Q: What is the target, and where is its site?

A: It is a DUF4348 domain-containing protein from Porphyromonas, possibly just one domain. The site spans strands, loops and helices, mixing hydrophobic side chains with many acidic ones.

Q: The target sequence is: MRHFLFFGLFLSILFAACNKNNVEEFDLFMKQFNEDLSFQKSRVIFPLKYEGYDIETDSLMLQEIPEEEWEEVDLSWDPSYKTRETDAYDREIIERKDTTIVHFQGVNNGINLEAVFVCKEGKWFLLHLSDRSM

The starting design, an 82-residue minibinder, is: MTFKEKQEKFKKENLEVVKETKEILEELKKKGKKPEKVEKLLKIAESFERIFKESPFGQYYNAKKLKEFKKEVEELEKEINS

Predicted structure:
């Protein structure tokens, strides 16, 4: 409780404007985010904090992606992803006051993806992307 | 084309580039010139292959590095074959 309240207070200080009925629906946001590159880029906080394997060290590293290096990402999911023949994964959505965390976990595979979205002035923005897939 | 279809196409294209690059390096290895550099580049090519196969988002961060890597290997090929 105390640690949750501390994190909640910290996020509320940064994103208090998103704590109202005027917040866009996350599912509708995600649909557009996954269909339109211009929209996707407009909703990423650059430089994007990315956790992933680095080519030169072949090890997991926290990196930053500048806007000019952005390539579209696909974070779409539907129930067929759980049972498809290859690269099956589940999706978990964790909703908090000013933050939504989307986690993809492989079904009998090493997929482990996480996207952290923050709400700013009633709109969702991608703050952090992680790919720990093995 | 959907983002998903573009992502899968991008993965296939990147892995083909890695395969072609490894073939060049293996031929250079047979020539025996600059063996330490050729072996280092082969290890880097193996790292690209692993990341592109196993990390769905890893290719986005590393695509520019792959282009630079390919150019470096082609320049080495010209140098060794000149």
């Amino acid at each position: 409780m105390r640690h949750f309240l501390f994190f909640g207070l910290f996020l509320s200080i940064l994103f208090a404007a998103c704590n109202k009925n005027n917040v866009e629906e996350f599912d509708l946001f995600m649909k557009q985010f996954n269909e339109d590159l211009s929209f996707q880029k407009s909703r990423v906080i650059f430089p994007l904090k990315y956790e992933g394997y680095d080519i030169e060290t072949d090890s997991l590293m926290l990196q930053e992606i500048p806007e000019e290096e952005w390539e579209e990402v696909d974070l779409s999911w539907d129930p067929s992803y759980k049972t498809r023949e290859t690269d099956a994964y589940d999706r978990e959505i964790i909703e908090r006051k000013d933050t939504t965390i989307v986690h993809f976990q492989g079904v009998n595979n090493g997929i482990n993806l996480e996207a952290v979205f923050v709400c700013k002035e009633g709109k969702w923005f991608l703050l952090h992307l992680s790919d720990r897939s093995m | 084309m959907t983002f998903k279809e573009k992502q899968e196409k991008f993965k296939k294209e990147n892995l083909e580039v890695v395969k072609e690059t490894k073939e060049i390096l293996e031929e250079l290895k047979k020539k025996g010139k600059k063996p330490e550099k050729v072996e280092k580049l082969l290890k880097i090519a193996e790292s690209f292959e692993r990341i592109f196969k196993e990390s769905p988002f890893g290719q986005y961060y590393n695509a520019k590095k792959l282009k630079e890597f390919k150019k470096e290997v082609e320049e080495l090929e010209k140098e060794i074959n000149s």

How should I read the outcomes?

A: Every structure and outcome here is computed, with nothing measured at the bench. Mutations are always in the binder, and each variant is compared with its parent, the best design so far.

Q: How does Gly58Arg/Lys65Met fare?

A: It scores far below the starting design. Gly58's backbone hydrogen-bonds to target Tyr50, and Lys65 forms a salt bridge with target Asp54. The variant has no reliable pose; arginine may crowd the loop, and methionine cannot pair with an acid.

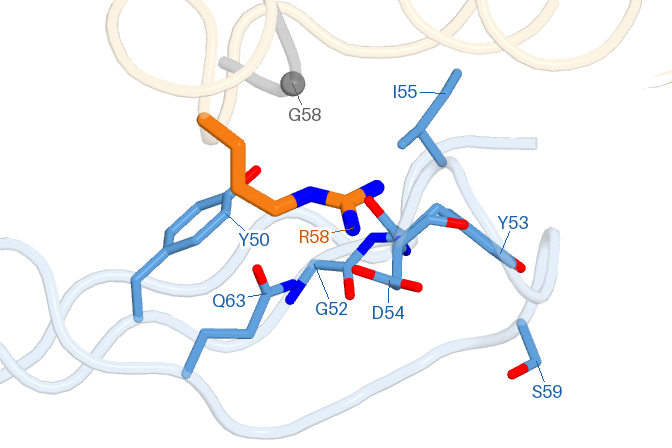
Gly58Arg on the parent's pose near target Tyr50 and Gln63, with the old side chain gray, the new one orange and target residues blue. Each close-up shows one of several predicted models, with close polar atoms joined by dashes; the description keeps to bonds found in a majority of the models.

Q: And Phe3Leu/Phe57Tyr?

A: It underperforms in silico. Phe3, in the first helix, covers target Asn34 through Leu37, Glu72 and Asp74; the smaller leucine keeps only Asp74. In the binder's loop, Tyr57 trades target Leu75 for Tyr50 and Val73. The shrunken patch at position 3 may be the cost.

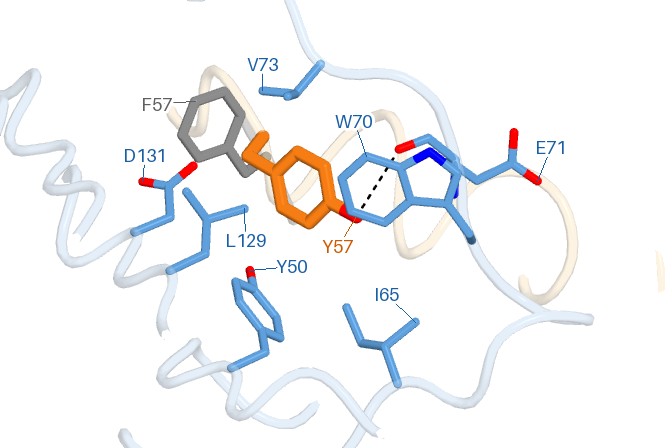
Phe57Tyr among target Tyr50, Val73, Leu129 and Asp131.

Q: What about Lys6His/Lys64Leu?

A: It is expected to reduce affinity sharply. Lys6 and Lys64 form salt bridges with target Glu72 and Glu69, respectively. Removing positive charge opposite these acids may explain why no dependable pose emerges.

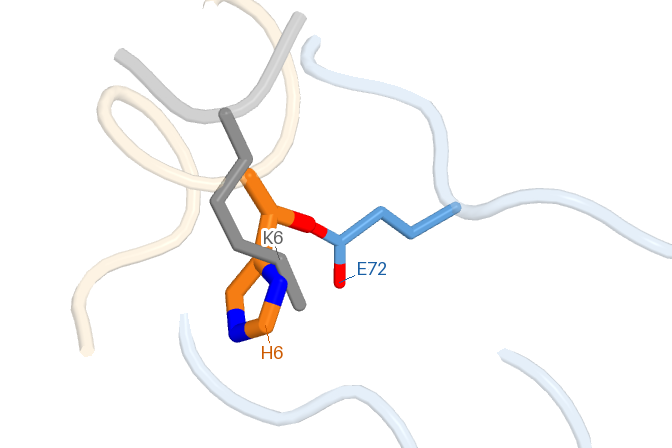
Lys6His beside target Glu72.

Q: What does Glu54Asn/Phe57Tyr do?

A: It outperforms the parent in silico and replaces it. Asn54, in the second helix, keeps glutamate's contact with target Met134 while shedding a negative charge, plausibly helpful on an acidic surface. Tyr57 hydrogen-bonds to target Glu71's backbone, and as the pose shifts, binder Ser47 bonds to target Ile55's backbone. Neither mutation is tested alone.

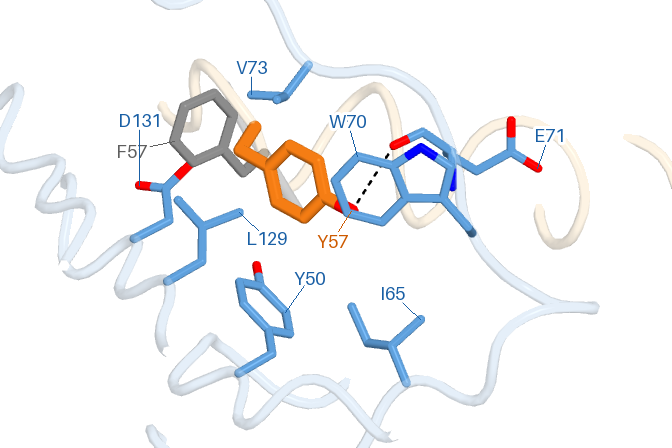
Phe57Tyr with target Tyr50, Ile65, Glu71 and Val73.

Q: How about Ile44Pro/Arg50Tyr?

A: The pair is predicted to be strongly deleterious. In the parent, Ile44 rests against target Ile55 and Arg50 pairs with target Asp58. The variant's placement is uncertain; proline probably disrupts the second helix, and tyrosine lacks arginine's charge.

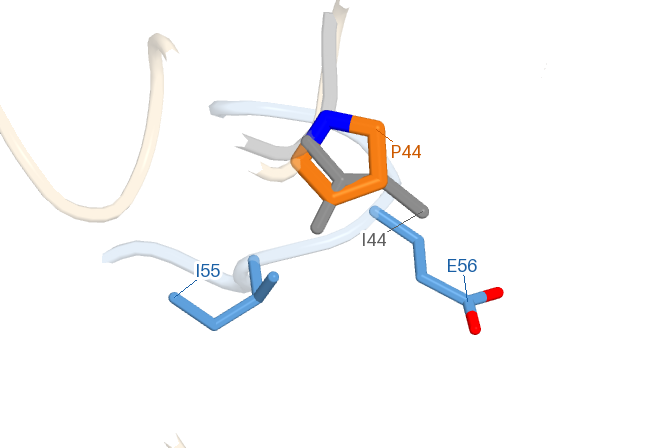
Ile44Pro on the parent's pose, near target Ile55 and Glu56.

Q: And Ser55Val/Tyr60Phe?

A: It scores far below the parent, without a trustworthy pose. Both loop residues lose a hydroxyl, but Ser55 only grazes target Asp131 and Ser133, as Tyr60 does target Glu71 and Glu72. Such light contacts do not explain the drop.

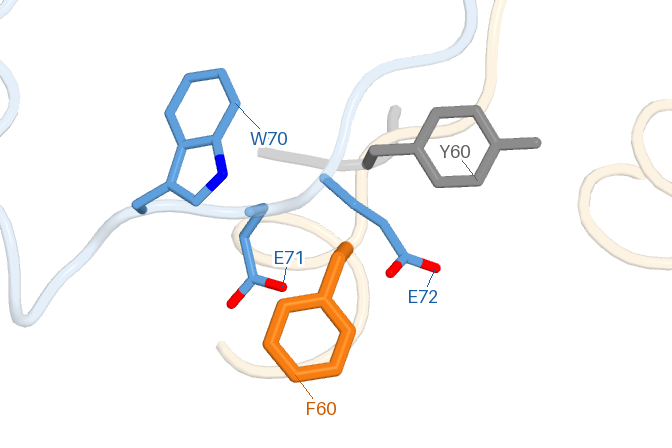
Tyr60Phe on the parent's pose, beside target Trp70, Glu71 and Glu72.

Q: What happens with Asn54Val/Ser55Thr?

A: It is expected to reduce affinity. Val54 adds target Ser133 to the Met134 contact, and Thr55 stays as peripheral as serine. However, the pose shifts and binder Ser47 loses target Ile55. Beta-branched side chains may fit poorly where helix turns into loop.

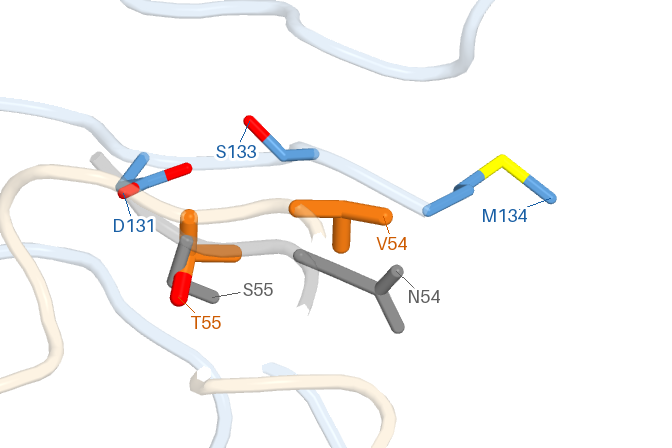
Asn54Val/Ser55Thr near target Asp131, Ser133 and Met134.

Q: And Asn54Pro/Ser55Arg?

A: It underperforms badly in silico. The binder docks differently: Pro54 leaves target Met134, and Arg55 brushes target Asp74 instead of Asp131 and Ser133. Proline's rigidity or arginine's bulk could be responsible.

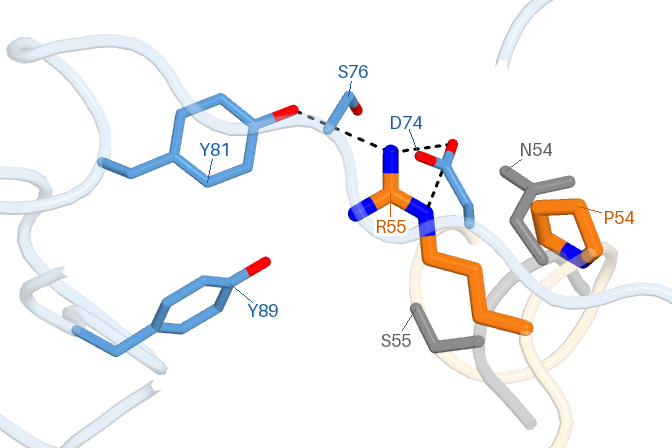
Asn54Pro/Ser55Arg near target Asp74, Tyr81 and Tyr89, with the parent laid onto the new pose.

Q: What does Lys4Tyr/Tyr57Phe give?

A: It is predicted to be neutral, so the parent stays. Tyr4 lies against target Arg84, as lysine does. Phe57 gives up the hydrogen bonds to target Glu71 and Asp131 for a hydrophobic pocket of target Leu75, Tyr89, Phe104 and Leu113, perhaps an even trade.

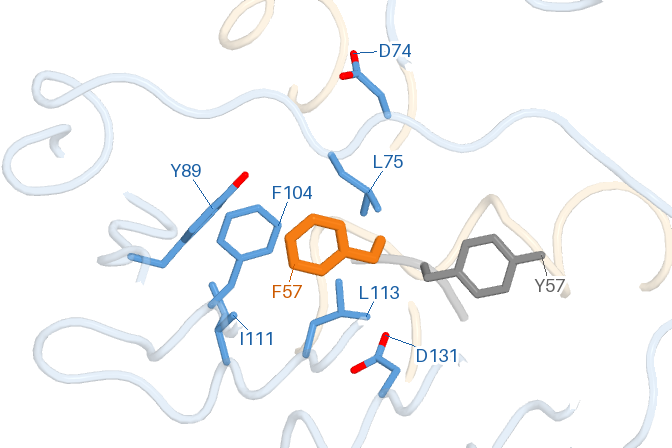
Tyr57Phe among target Leu75, Tyr89, Phe104 and Leu113.

Q: How does Arg50Leu/Tyr57Met compare?

A: It scores below the parent. Leu50 forfeits the salt bridge with target Asp58 and only skims target Met134. Met57 keeps much of tyrosine's packing but not its bond to target Glu71. Either polar loss could matter.

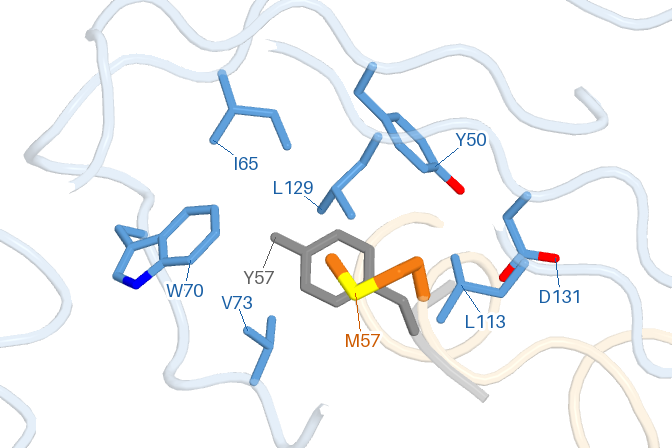
Tyr57Met among target Tyr50, Val73, Leu113 and Leu129.

Q: What about Lys11Arg/Lys64Asn?

A: This variant is predicted to be deleterious. Although still positive, Arg11 does not reproduce lysine's salt bridge with target Asp87. Asn64 loses a faint contact with target Glu71, and binder Tyr57 loses its bond to that residue, suggesting a disturbed loop.

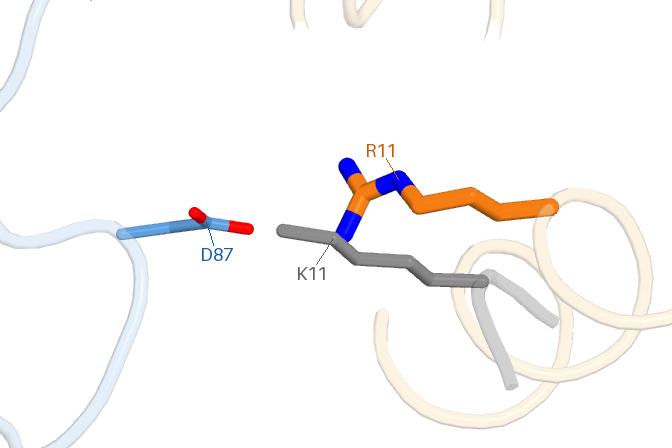
Lys11Arg beside target Asp87.

Q: And Phe3Leu/Tyr57Phe?

A: It underperforms in silico. Leu3 adds target Leu37 and Val73 to its Asp74 contact, while Phe57 gains target Leu75 and Leu113 but loses the Glu71 bond. Both Leu3 variants score below their parents, which casts suspicion on leucine, though contact loss at position 3 cannot explain this one.

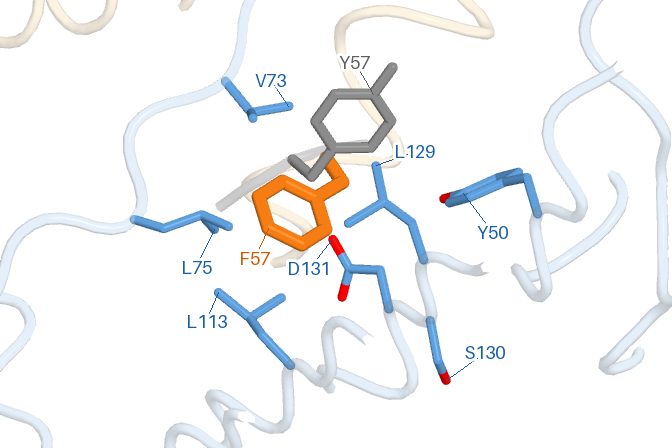
Tyr57Phe with target Tyr50, Val73, Leu75 and Leu113.

Q: How does Arg50Lys/Asn54Gly do?

A: A large loss of affinity is expected. The binder adopts another pose, where Lys50 and Gly54 have no stable contacts, abandoning target Asp58 and Met134. Charge alone may not suffice at position 50, or glycine may loosen the helix.

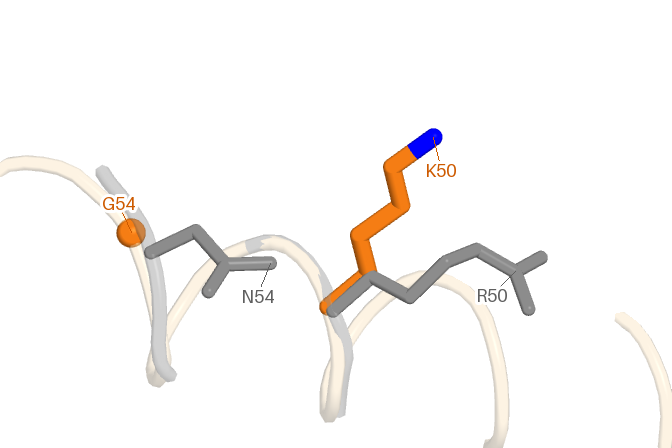
Arg50Lys/Asn54Gly with the parent laid onto the new pose and no target residue near enough to draw.

Q: And Lys4Glu/Lys11Arg?

A: It scores level with the parent, which is kept. Glu4 turns a contact with target Arg84 into a salt bridge, while Arg11 loses the bridge to target Asp87. The two may cancel.

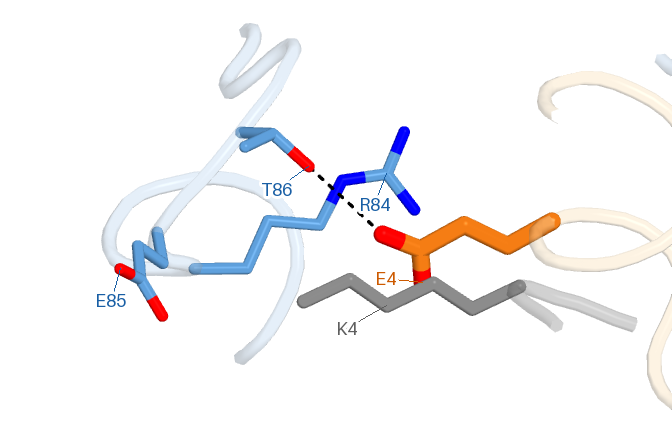
Lys4Glu near target Arg84, Glu85 and Thr86.

Q: What about Ile51Asn/Tyr61Phe?

A: It is expected to reduce affinity. In the loop, Phe61 retains target Tyr50 and Ile65 and adds Trp70 and Leu129. In the second helix, Asn51 keeps target Ile55 but loses Tyr53, so a polar residue may suit that hydrophobic patch poorly. Binder Tyr57 also loses target Tyr50 and Glu71.

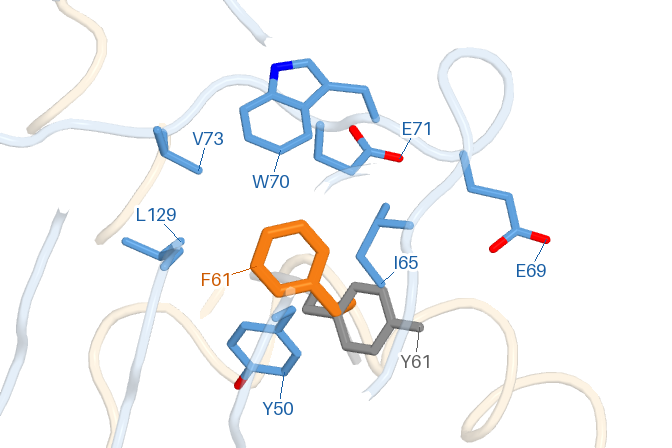
Tyr61Phe among target Tyr50, Ile65, Trp70 and Leu129.

Q: And Tyr57Phe/Tyr61Phe?

A: It scores far above the parent and takes its place. The pose shifts, and Phe57 moves into the pocket of target Tyr89, Phe104, Ile111 and Leu113. Phe61 keeps target Tyr50 and Ile65, adds Leu48, Trp70 and Val73, and bonds through its backbone to Glu71. Binder Glu8 gains a salt bridge with target Arg84.

Without hydroxyls, the rings can probably bury themselves more easily, each in its own patch. Neither mutation helps with its earlier partners, so they may depend on each other.

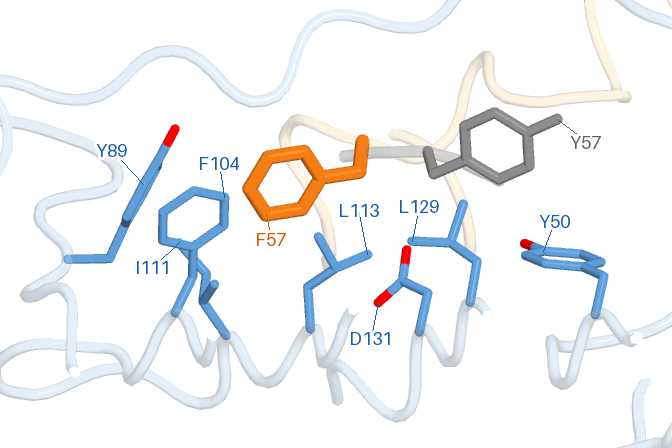
Tyr57Phe among target Tyr89, Phe104, Ile111 and Leu113.

Q: What does Phe3Met/Lys4Arg do?

A: It underperforms the new parent in silico. Met3 adds target Asn34 and Glu72 to Glu35 and Asp74, and Arg4 keeps target Tyr81 while gaining a backbone bond to Asp74. Yet binder Glu8 loses target Arg84 and binder Phe61 loses target Leu48, which may outweigh those gains.

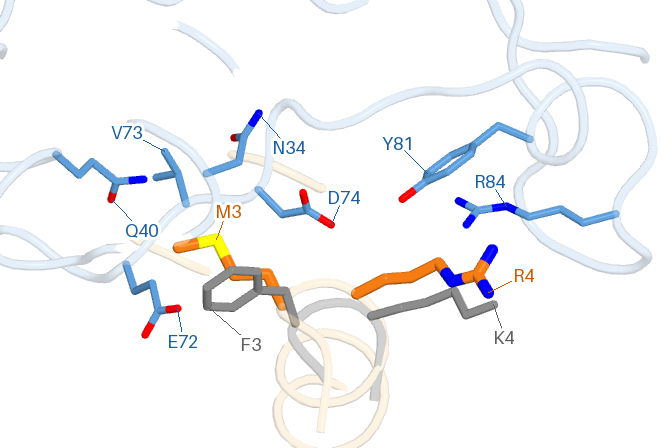
Phe3Met/Lys4Arg near target Asn34, Asp74 and Tyr81, with the parent laid onto the new pose.

Q: Which design is best overall?

A: The Tyr57Phe/Tyr61Phe variant, which scores far above the start and has a confidently predicted interface. With position 57 restored, its net change is Glu54Asn/Tyr61Phe.

Its sequence is: MTFKEKQEKFKKENLEVVKETKEILEELKKKGKKPEKVEKLLKIAESFERIFKNSPFGQYFNAKKLKEFKKEVEELEKEINS

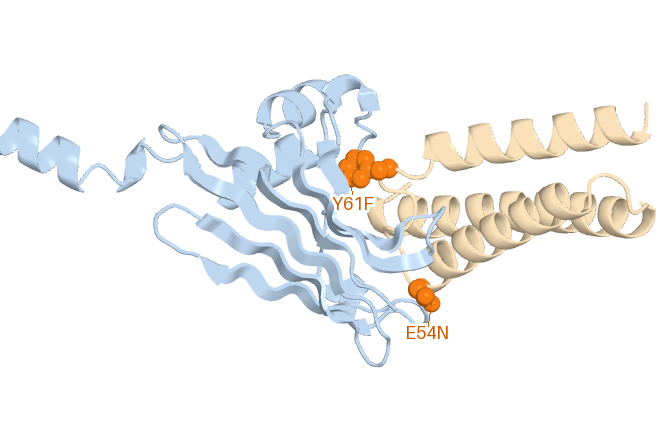
The final complex, with the target pale blue, the binder pale orange and side chains that differ from the start as orange spheres.

Q: What does this target want from a binder?

A: The predictions favor paired phenylalanines in the loop: Phe57 against target Tyr89, Phe104, Ile111 and Leu113, and Phe61 against target Leu48, Tyr50, Ile65, Trp70 and Val73. They also favor hydrophobic Phe48 and Ile51 by target Ile55, Phe3 by target Asp74, neutral Asn54 by target Met134, and small, polar Ser55 by target Asp131.

Complementary charges surround this core, with binder Arg50, Lys11 and Glu8 facing target Asp58, Asp87 and Arg84, respectively. Position 4 appears more tolerant.

The predictions disfavor proline or glycine substitutions in the second helix, bulky residues at 55 or 58, replacing Phe3 or Arg50, and removing lysines near the target's acids. Because every variant pairs mutations, these single-position preferences remain inferences.